# Designing a nanobody against YtrA

The target is the HTH-type transcriptional repressor YtrA from Planctomycetia: MQLQIDPNDGIPIYEQLIRQVKYAVAEGVLVPGQVIPSVREMAKLIAVNPNTVQRAYLQLQDETVLEALRGRGMAVCQNARLRCVSDRQQMVAERMDAVVDEGVRSGLAADPLREMFENSLRNATQKSEGQS

The starting nanobody, numbered sequentially along its chain, is: QVQLVETGGGLVQAGGSLRLSCATSGFDFSRTSMGWYRQAPGKERELVASIISVGNAIYADSVKGRFTISRDNAKNTISLEMNSLKPDDTAVYYCNIMMRSYGYKTNWGQGTQVTVSS

Predicted structure:
Amino acid sequence: MQLQIDPNDGIPIYEQLIRQVKYAVAEGVLVPGQVIPSVREMAKLIAVNPNTVQRAYLQLQDETVLEALRGRGMAVCQNARLRCVSDRQQMVAERMDAVVDEGVRSGLAADPLREMFENSLRNATQKSEGQS
Amino acid sequence: QVQLVETGGGLVQAGGSLRLSCATSGFDFSRTSMGWYRQAPGKERELVASIISVGNAIYADSVKGRFTISRDNAKNTISLEMNSLKPDDTAVYYCNIMMRSYGYKTNWGQGTQVTVSS
């Protein structure tokens, strides 16, 4: 699993970790029963405070995405995939709302905003078709 | 405060249909992902269908093709249309908010019983 933590992203580091774990589960990179690094190991791996990792892991555990293993760190729950696929799509919707809100506040009208999103969508789907 | 009320359960014979409804209040429904869950006796509660804010739906393999989740943002409701019901679908069905990223915490509602007889 490759983690991409950006302190300047505007999203708290613990939330970035939560999202990337959920993305990995949704994509099948992390499978049910798979063990992930302990809090201490993960904190060392991504160079962050262990308390930040602990906060992220506790939330993932509370959401039944991860479960604690005695003396072995954390594992992916058996029923995590459906949850994570749904959460991934909703996270995209949240980010779109935020970008639209920012555009409106900066003075962009509806038609320019629609055109911007249409162009972005076309570019993204053309790349996806070329890679499949 | 978040409120969730499930209705529409009942007794139905195998092969039959039911439509469940979930009335919601106390949160920004139009921006919120919702799910239908079920819990059979002695089993863990499981997510069977989800619908994100813009209407895309995802289903557990066990119900795909038979169940349809939908939302009505004007009425703040979600529904679950259940067709081709099987005895294995017998459970208490619950609706709930799916994501904590909006900061909402909810208790589960009382649910609505669905019983499918052979």
């Amino acid at each position: 699993m490759q983690l991409q933590i950006d302190p300047n992203d505007g999203i708290p580091i613990y939330e970035q970790l939560i999202r990337q774990v959920k993305y990995a589960v949704a994509e099948g990179v992390l499978v049910p029963g798979q063990v992930i690094p302990s809090v201490r190991e993960m904190a060392k791996l991504i160079a962050v405070n262990p308390n930040t990792v602990q906060r992220a892991y506790l939330q993932l555990q509370d959401e039944t995405v991860l479960e604690a293993l005695r003396g072995r760190g954390m594992a992916v729950c058996q029923n995590a995939r459906l949850r994570c696929v749904s959460d991934r799509q909703q996270m995209v919707a949240e980010r779109m709302d935020a970008v639209v809100d920012e555009g409106v506040r900066s003075g962009l009208a509806a038609d320019p905003l629609r055109e911007m999103f249409e162009n972005s969508l076309r570019n993204a789907t053309q790349k996806s078709e070329g890679q499949s | 405060q978040v409120q969730l009320v499930e209705t529409g359960g009942g007794l139905v014979q195998a092969g039959g249909s039911l439509r469940l409804s979930c009335a919601t209040s106390g949160f920004d429904f139009s921006r919120t992902s919702m799910g239908w869950y079920r819990q059979a006796p002695g089993k863990e509660r499981e997510l069977v269908a989800s619908i994100i804010s813009v209407g895309n739906a995802i289903y557990a393999d066990s119900v795909k093709g038979r169940f349809t989740i939908s939302r009505d943002n004007a009425k703040n409701t979600i529904s679950l249309e259940m067709n081709s019901l099987k005895p294995d679908d017998t459970a208490v069905y619950y609706c709930n908010i799916m994501m904590r990223s909006y900061g909402y915490k909810t208790n589960w509602g009382q649910g609505t019983q669905v019983t499918v007889s052979s």

All structures and binding outcomes here are predictions from modeled complexes, not measurements.

## The CDR loops and the helix around target Q90

In the starting design, our first reference, binder S33 rests against target Q90, and binder Y102 grazes target Q90, E94 and D97. Does S33Y/Y102S make the association less stable?

Result: Yes, it is predicted to be far less stable. No reliable binding pose emerges. Tyrosine may be too large for position 33, but the two mutations cannot be judged separately.

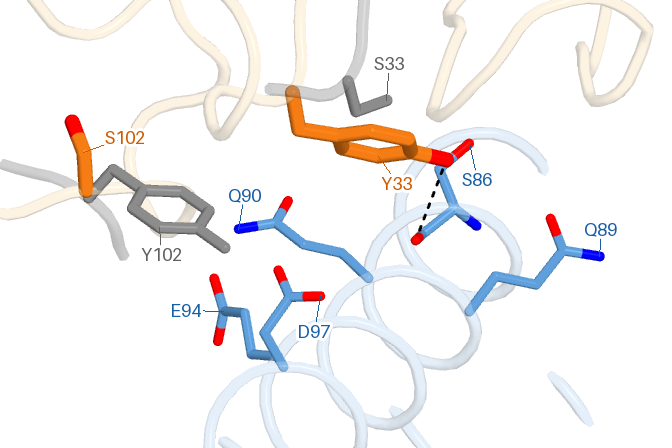
S33Y/Y102S, with old side chains in gray, new ones in orange, and target S86, Q89, Q90, E94 and D97 in blue. The close-ups each come from a single predicted structure, whose polar contacts are dashed; the discussion ignores those that don't recur across predictions.

In CDR2, binder I52 lies against target Q89 and Q90. Should I52L go into an affinity-maturation round?

Result: No, it is predicted to undermine binding. Leucine keeps only the Q89 contact. Binder S33 gains a hydrogen bond to target Q90, but salt bridges to target D97 and D62 disappear. Isoleucine's branch near the backbone may fit this spot better.

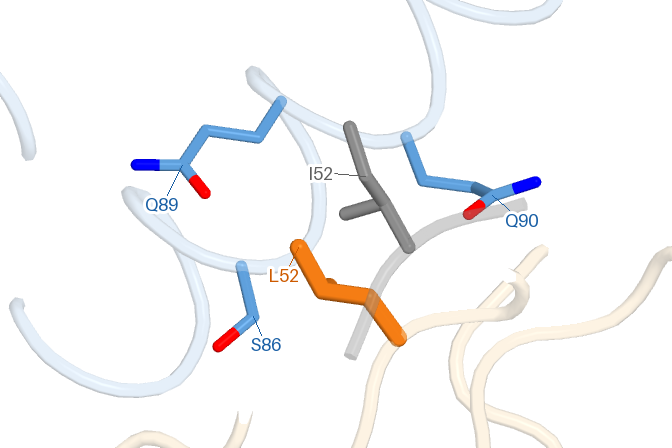
I52L beside target S86, Q89 and Q90.

In CDR3, binder Y102 only brushes target Q90, E94 and D97. Does Y102D improve the interface?

Result: Yes, predicted binding improves, and this candidate becomes the reference. D102 has no stable partner. Binder R100 gains a backbone hydrogen bond to target Q59, while salt bridges to target D97 and D62 and a hydrogen bond to target E94 are lost. These contacts do not readily explain the gain.

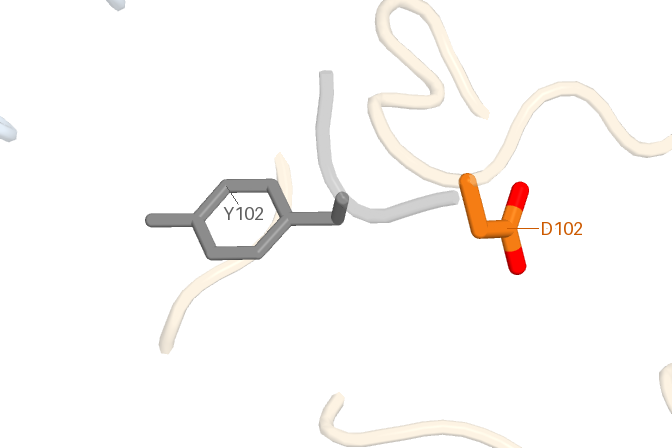
Y102D, with the old binder overlaid on the new pose and no target residue near enough to draw.

## CDR2 and its neighbors, from target L82 to Q90

Binder S50 in CDR2 hydrogen-bonds to target S86, while binder M99 in CDR3 skims target K22, E63, R83 and D87. Is S50L/M99N a stronger or weaker binder than the reference?

Result: Weaker, by prediction. L50 meets target L82 and S86, but its side chain cannot hydrogen-bond, and N99 only grazes target E63 and R83. The backbone bond to target Q59 also goes. The polar losses may outweigh the added packing.

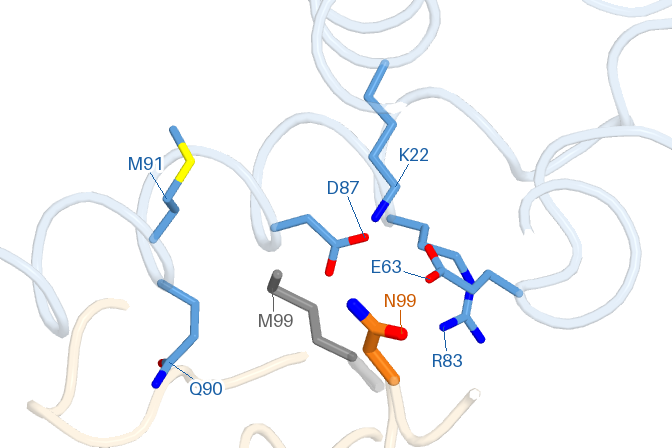
M99N with target K22, E63, R83, D87, Q90 and M91.

Binder S33 in CDR1 touches target Q90, which binder S53 in CDR2 holds through backbone and side-chain hydrogen bonds. Does S33A/S53G retain less affinity than the reference?

Result: Yes, it is predicted to retain far less. The binder cannot be placed with confidence. Both mutations remove a hydroxyl beside target Q90, suggesting that its amide needs polar partners, though glycine may also loosen the loop.

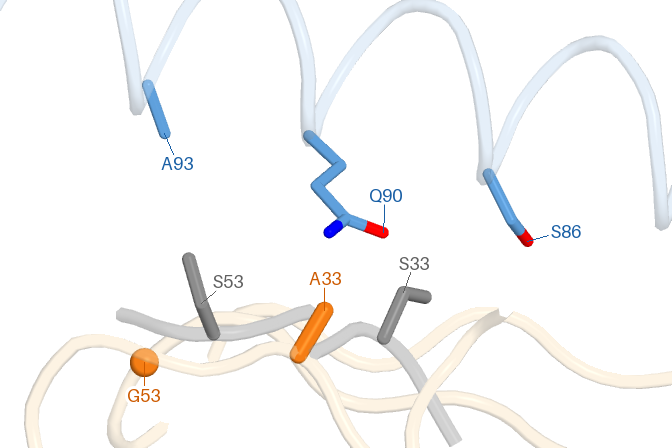
S33A/S53G near target S86, Q90 and A93.

Binder I52 covers target Q89 and Q90, and binder M99 has glancing contact with target K22, E63, R83 and D87. Could I52S/M99Q boost binding?

Result: No, modeled binding falls sharply. S52 hardly reaches target Q90. Q99 makes a backbone hydrogen bond to target R83, and contacts with target D101 and N79 appear elsewhere. These gains probably cannot replace the isoleucine's packing, although Q99 may share the blame.

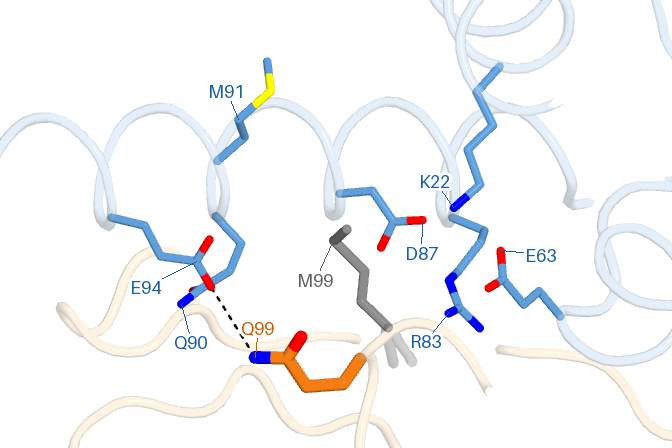
M99Q amid target residues including E63, R83 and D87.

Binder S50 hydrogen-bonds to target S86, and binder I58, also in CDR2, sits against target L82, V85 and S86. Does S50T/I58L make the association less stable?

Result: No, the computed association becomes more stable, and this candidate is the new reference. T50 keeps the hydrogen bond and adds packing against target L82 and S86, while L58 covers target V85 and S86. Binder framework residues E46 and L47 gain hydrogen bonds to target N79. Threonine plausibly suits this partly nonpolar patch by offering both a methyl group and the hydroxyl that L50 lacks, but its effect is not isolated.

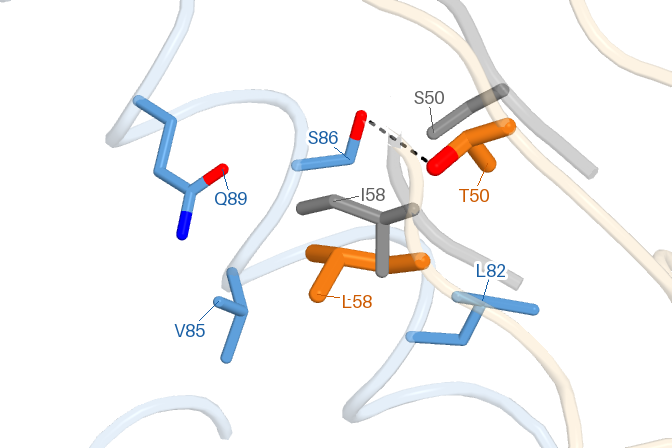
S50T/I58L against target L82, V85, S86 and Q89.

## The interface rim and the CDR2 core

Neither binder T32 in CDR1 nor binder D102 in CDR3 has a lasting target contact. Should T32N/D102P go into an affinity-maturation round?

Result: Yes, it is predicted to boost binding, and both mutations enter the reference. P102 settles against target Y14, and N32 brushes target Q90. Binder R31 gains a backbone hydrogen bond to target Q90 and a salt bridge to target D97, and binder R100 now lies along target D87. Proline may stiffen the loop while pairing its ring with the aromatic Y14, though N32 could also contribute.

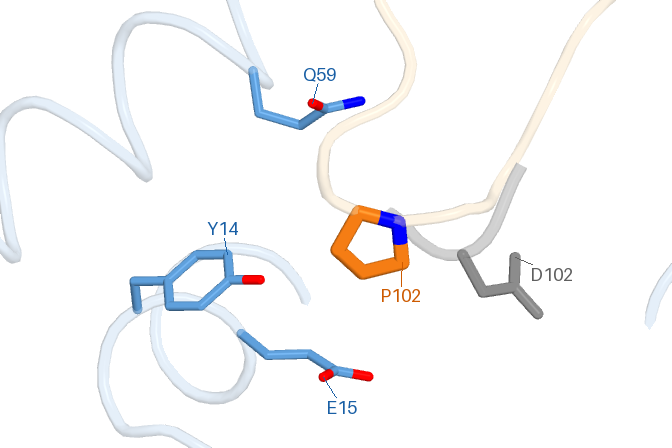
D102P near target Y14, E15 and Q59, with the old binder overlaid on the new pose.

Binder I52 presses on target Q89 and Q90, and binder L58 on target V85 and S86. Does I52L/L58A improve complementarity?

Result: No, predicted binding worsens greatly. L52 contacts target S86, Q89 and Q90, but A58 only skims target L82. Binder R31 and S33 lose hydrogen bonds to target Q90, as does binder N56 to target Q89. Since I52L is unfavorable alone in an earlier reference, alanine probably compounds the damage by uncovering the helix.

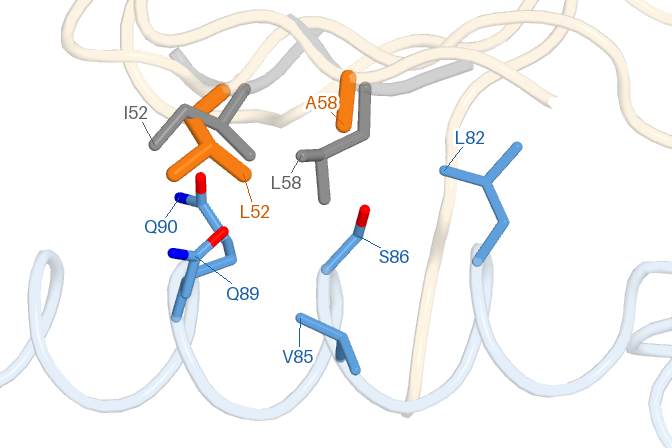
I52L/L58A along target L82, V85, S86, Q89 and Q90.

## CDR3 near target Y14, Q59 and D62

Binder P102 leans on target Y14, and binder G103 makes a backbone hydrogen bond to target Q59. Is P102T/G103T a stronger or weaker binder than the reference?

Result: Weaker, in the model. Neither threonine finds a steady partner, and binder T106 loses its hydrogen bonds to target D62. The proline-glycine pair may support a turn that threonines adopt poorly.

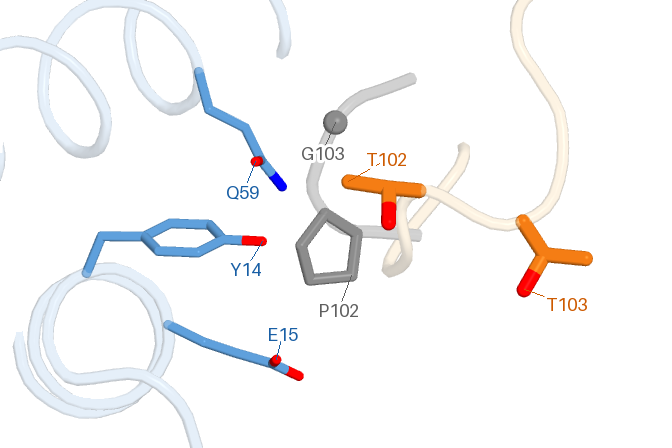
P102T/G103T with target Y14, E15 and Q59.

The next candidate changes only binder P102, the partner of target Y14. Does P102Y retain less affinity than the reference?

Result: Yes, its predicted affinity is lower. Y102 lies against target D62 instead. Binder T106 loses its bonds to that residue, and binder R31 loses its salt bridge to target D97. A large aromatic ring apparently cannot replace proline's hold on loop shape.

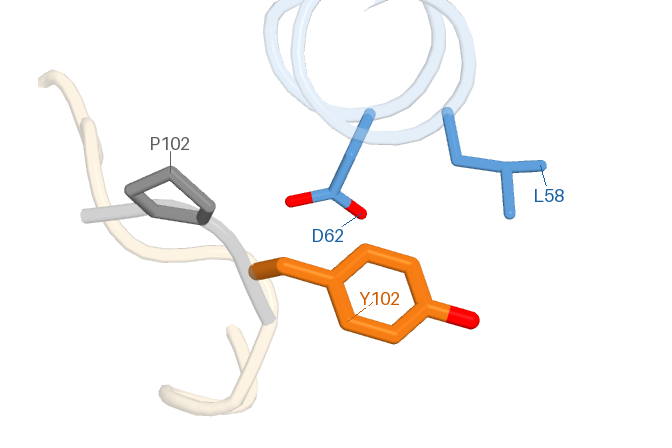
P102Y near target L58 and D62, with the old binder overlaid on the new pose.

Binder G103 reaches target Q59 through a backbone hydrogen bond. Could G103S boost binding?

Result: No, it is expected to reduce binding. S103 makes no persistent contact, binder P102 leaves target Y14, and binder T106 releases target D62. Such wide effects from a small side chain suggest that the loop needs glycine's backbone freedom.

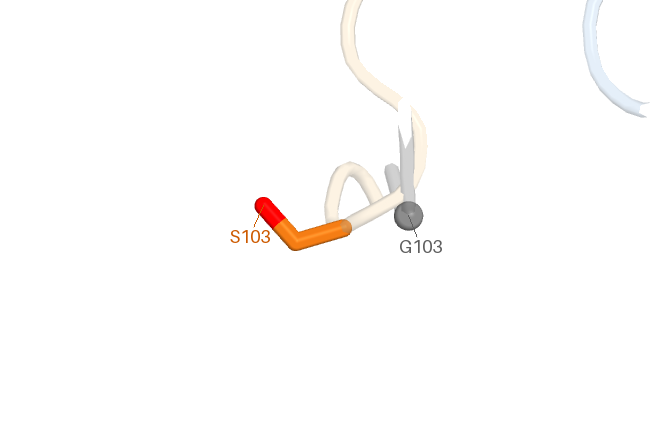
G103S, with the old binder overlaid on the new pose and no target residue within drawing range.

## CDR1 and CDR3 around target D87 and E94

Binder S33 hydrogen-bonds to target Q90. Binder R100 runs along target D87 and M91 and forms a salt bridge with target E94. Does S33N/R100L make the association less stable?

Result: Yes, the modeled association is far less stable. N33 hydrogen-bonds to target S86 and merely rests against Q90. L100 contacts target D87, Q90 and M91 but has no charge to offer E94. The lost salt bridge, the redirected hydrogen bonding, or both may be responsible.

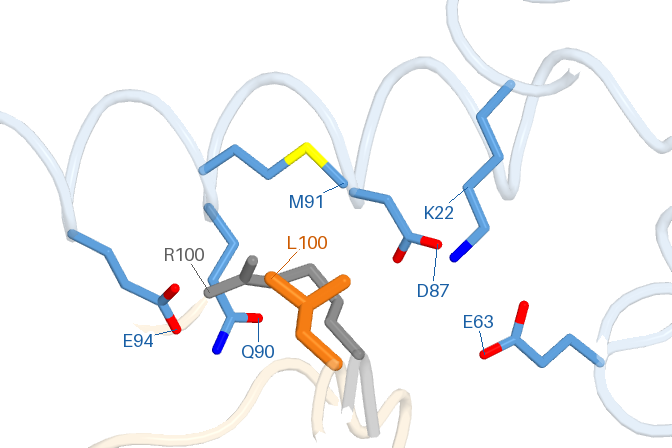
R100L among target residues including D87, Q90, M91 and E94.

Binder R100 engages target D87, M91 and E94, whereas binder Y104 only grazes target Q59 and D62. Should R100S/Y104Q go into an affinity-maturation round?

Result: No, it is predicted to weaken binding. Neither new residue holds a target contact, and the salt bridge to target D97 and a backbone bond to target D62 disappear. Serine's lack of reach and charge is a likely cause, though Y104Q may matter too.

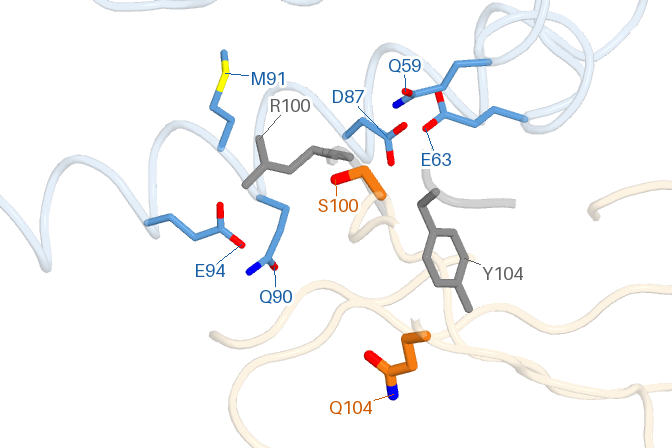
R100S/Y104Q with target Q59, E63, D87, Q90, M91 and E94.

## Binder position 102 and its neighbors

Binder S101 lightly touches target Q59, next to where binder P102 meets target Y14. Does S101R/P102Y improve complementarity?

Result: No, computed binding worsens. R101 forms a salt bridge with target E94, but Y102 has no steady partner, and the bridge to target D97 and the backbone bond to target D62 are lost. The added charge pair does not appear to make up for removing proline.

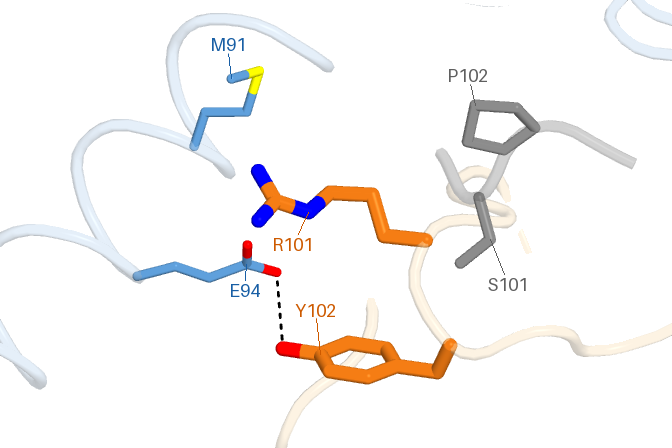
S101R/P102Y near target M91 and E94, with the old binder overlaid on the new pose.

Binder M99 makes a backbone hydrogen bond to target R83, and binder P102 sits against target Y14. Is M99S/P102Y a stronger or weaker binder than the reference?

Result: Weaker, as modeled. S99 keeps the backbone bond, and Y102 contacts target Y14 and E15. However, binder R100 comes off target D87, and binder T106 loses its bonds to target D62. Touching Y14 therefore seems insufficient without the loop shape that proline supports.

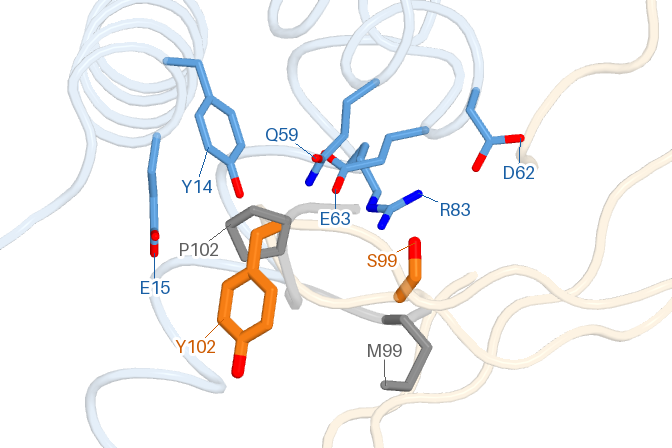
M99S/P102Y with target Y14, E15, Q59, D62, E63 and R83.

## The whole interface

The best design carries T32N/S50T/I58L/Y102P relative to the start. It is predicted to bind far better than the starting nanobody, and its interface is modeled with confidence.

Its sequence is: QVQLVETGGGLVQAGGSLRLSCATSGFDFSRNSMGWYRQAPGKERELVATIISVGNALYADSVKGRFTISRDNAKNTISLEMNSLKPDDTAVYYCNIMMRSPGYKTNWGQGTQVTVSS

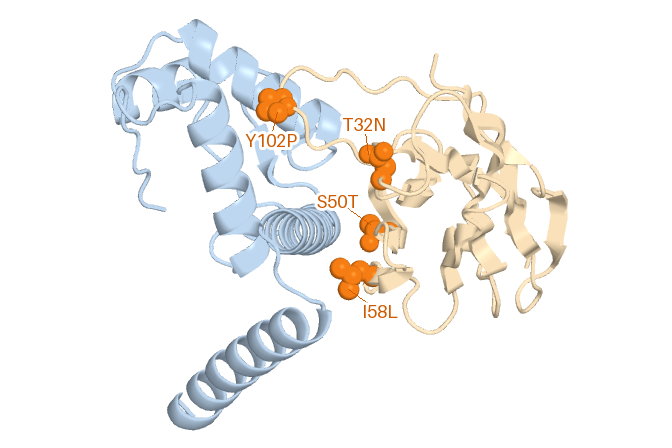
The final complex, with the target in pale blue, the binder in pale orange and the side chains changed from the start as orange spheres.

Along the target helix from L82 to Q90, the predictions favor small hydroxyl residues next to branched nonpolar ones. Binder S33 and S53 hydrogen-bond to target Q90, binder T50 does the same for target S86, and binder I52 and L58 supply the packing. The target's acidic residues appear to suit arginine, with binder R31 meeting target D97 and binder R100 meeting target E94.

In CDR3, the predictions favor proline at 102 and glycine at 103, in a loop that reaches target Y14, Q59 and D62. They argue against tyrosine at 102, a side chain at 103 and leucine at 52. On the less direct evidence of paired mutations, they also discourage shrinking positions 52 or 58, replacing S33 or S53, and removing the hydroxyl at 50 or the charge at 100.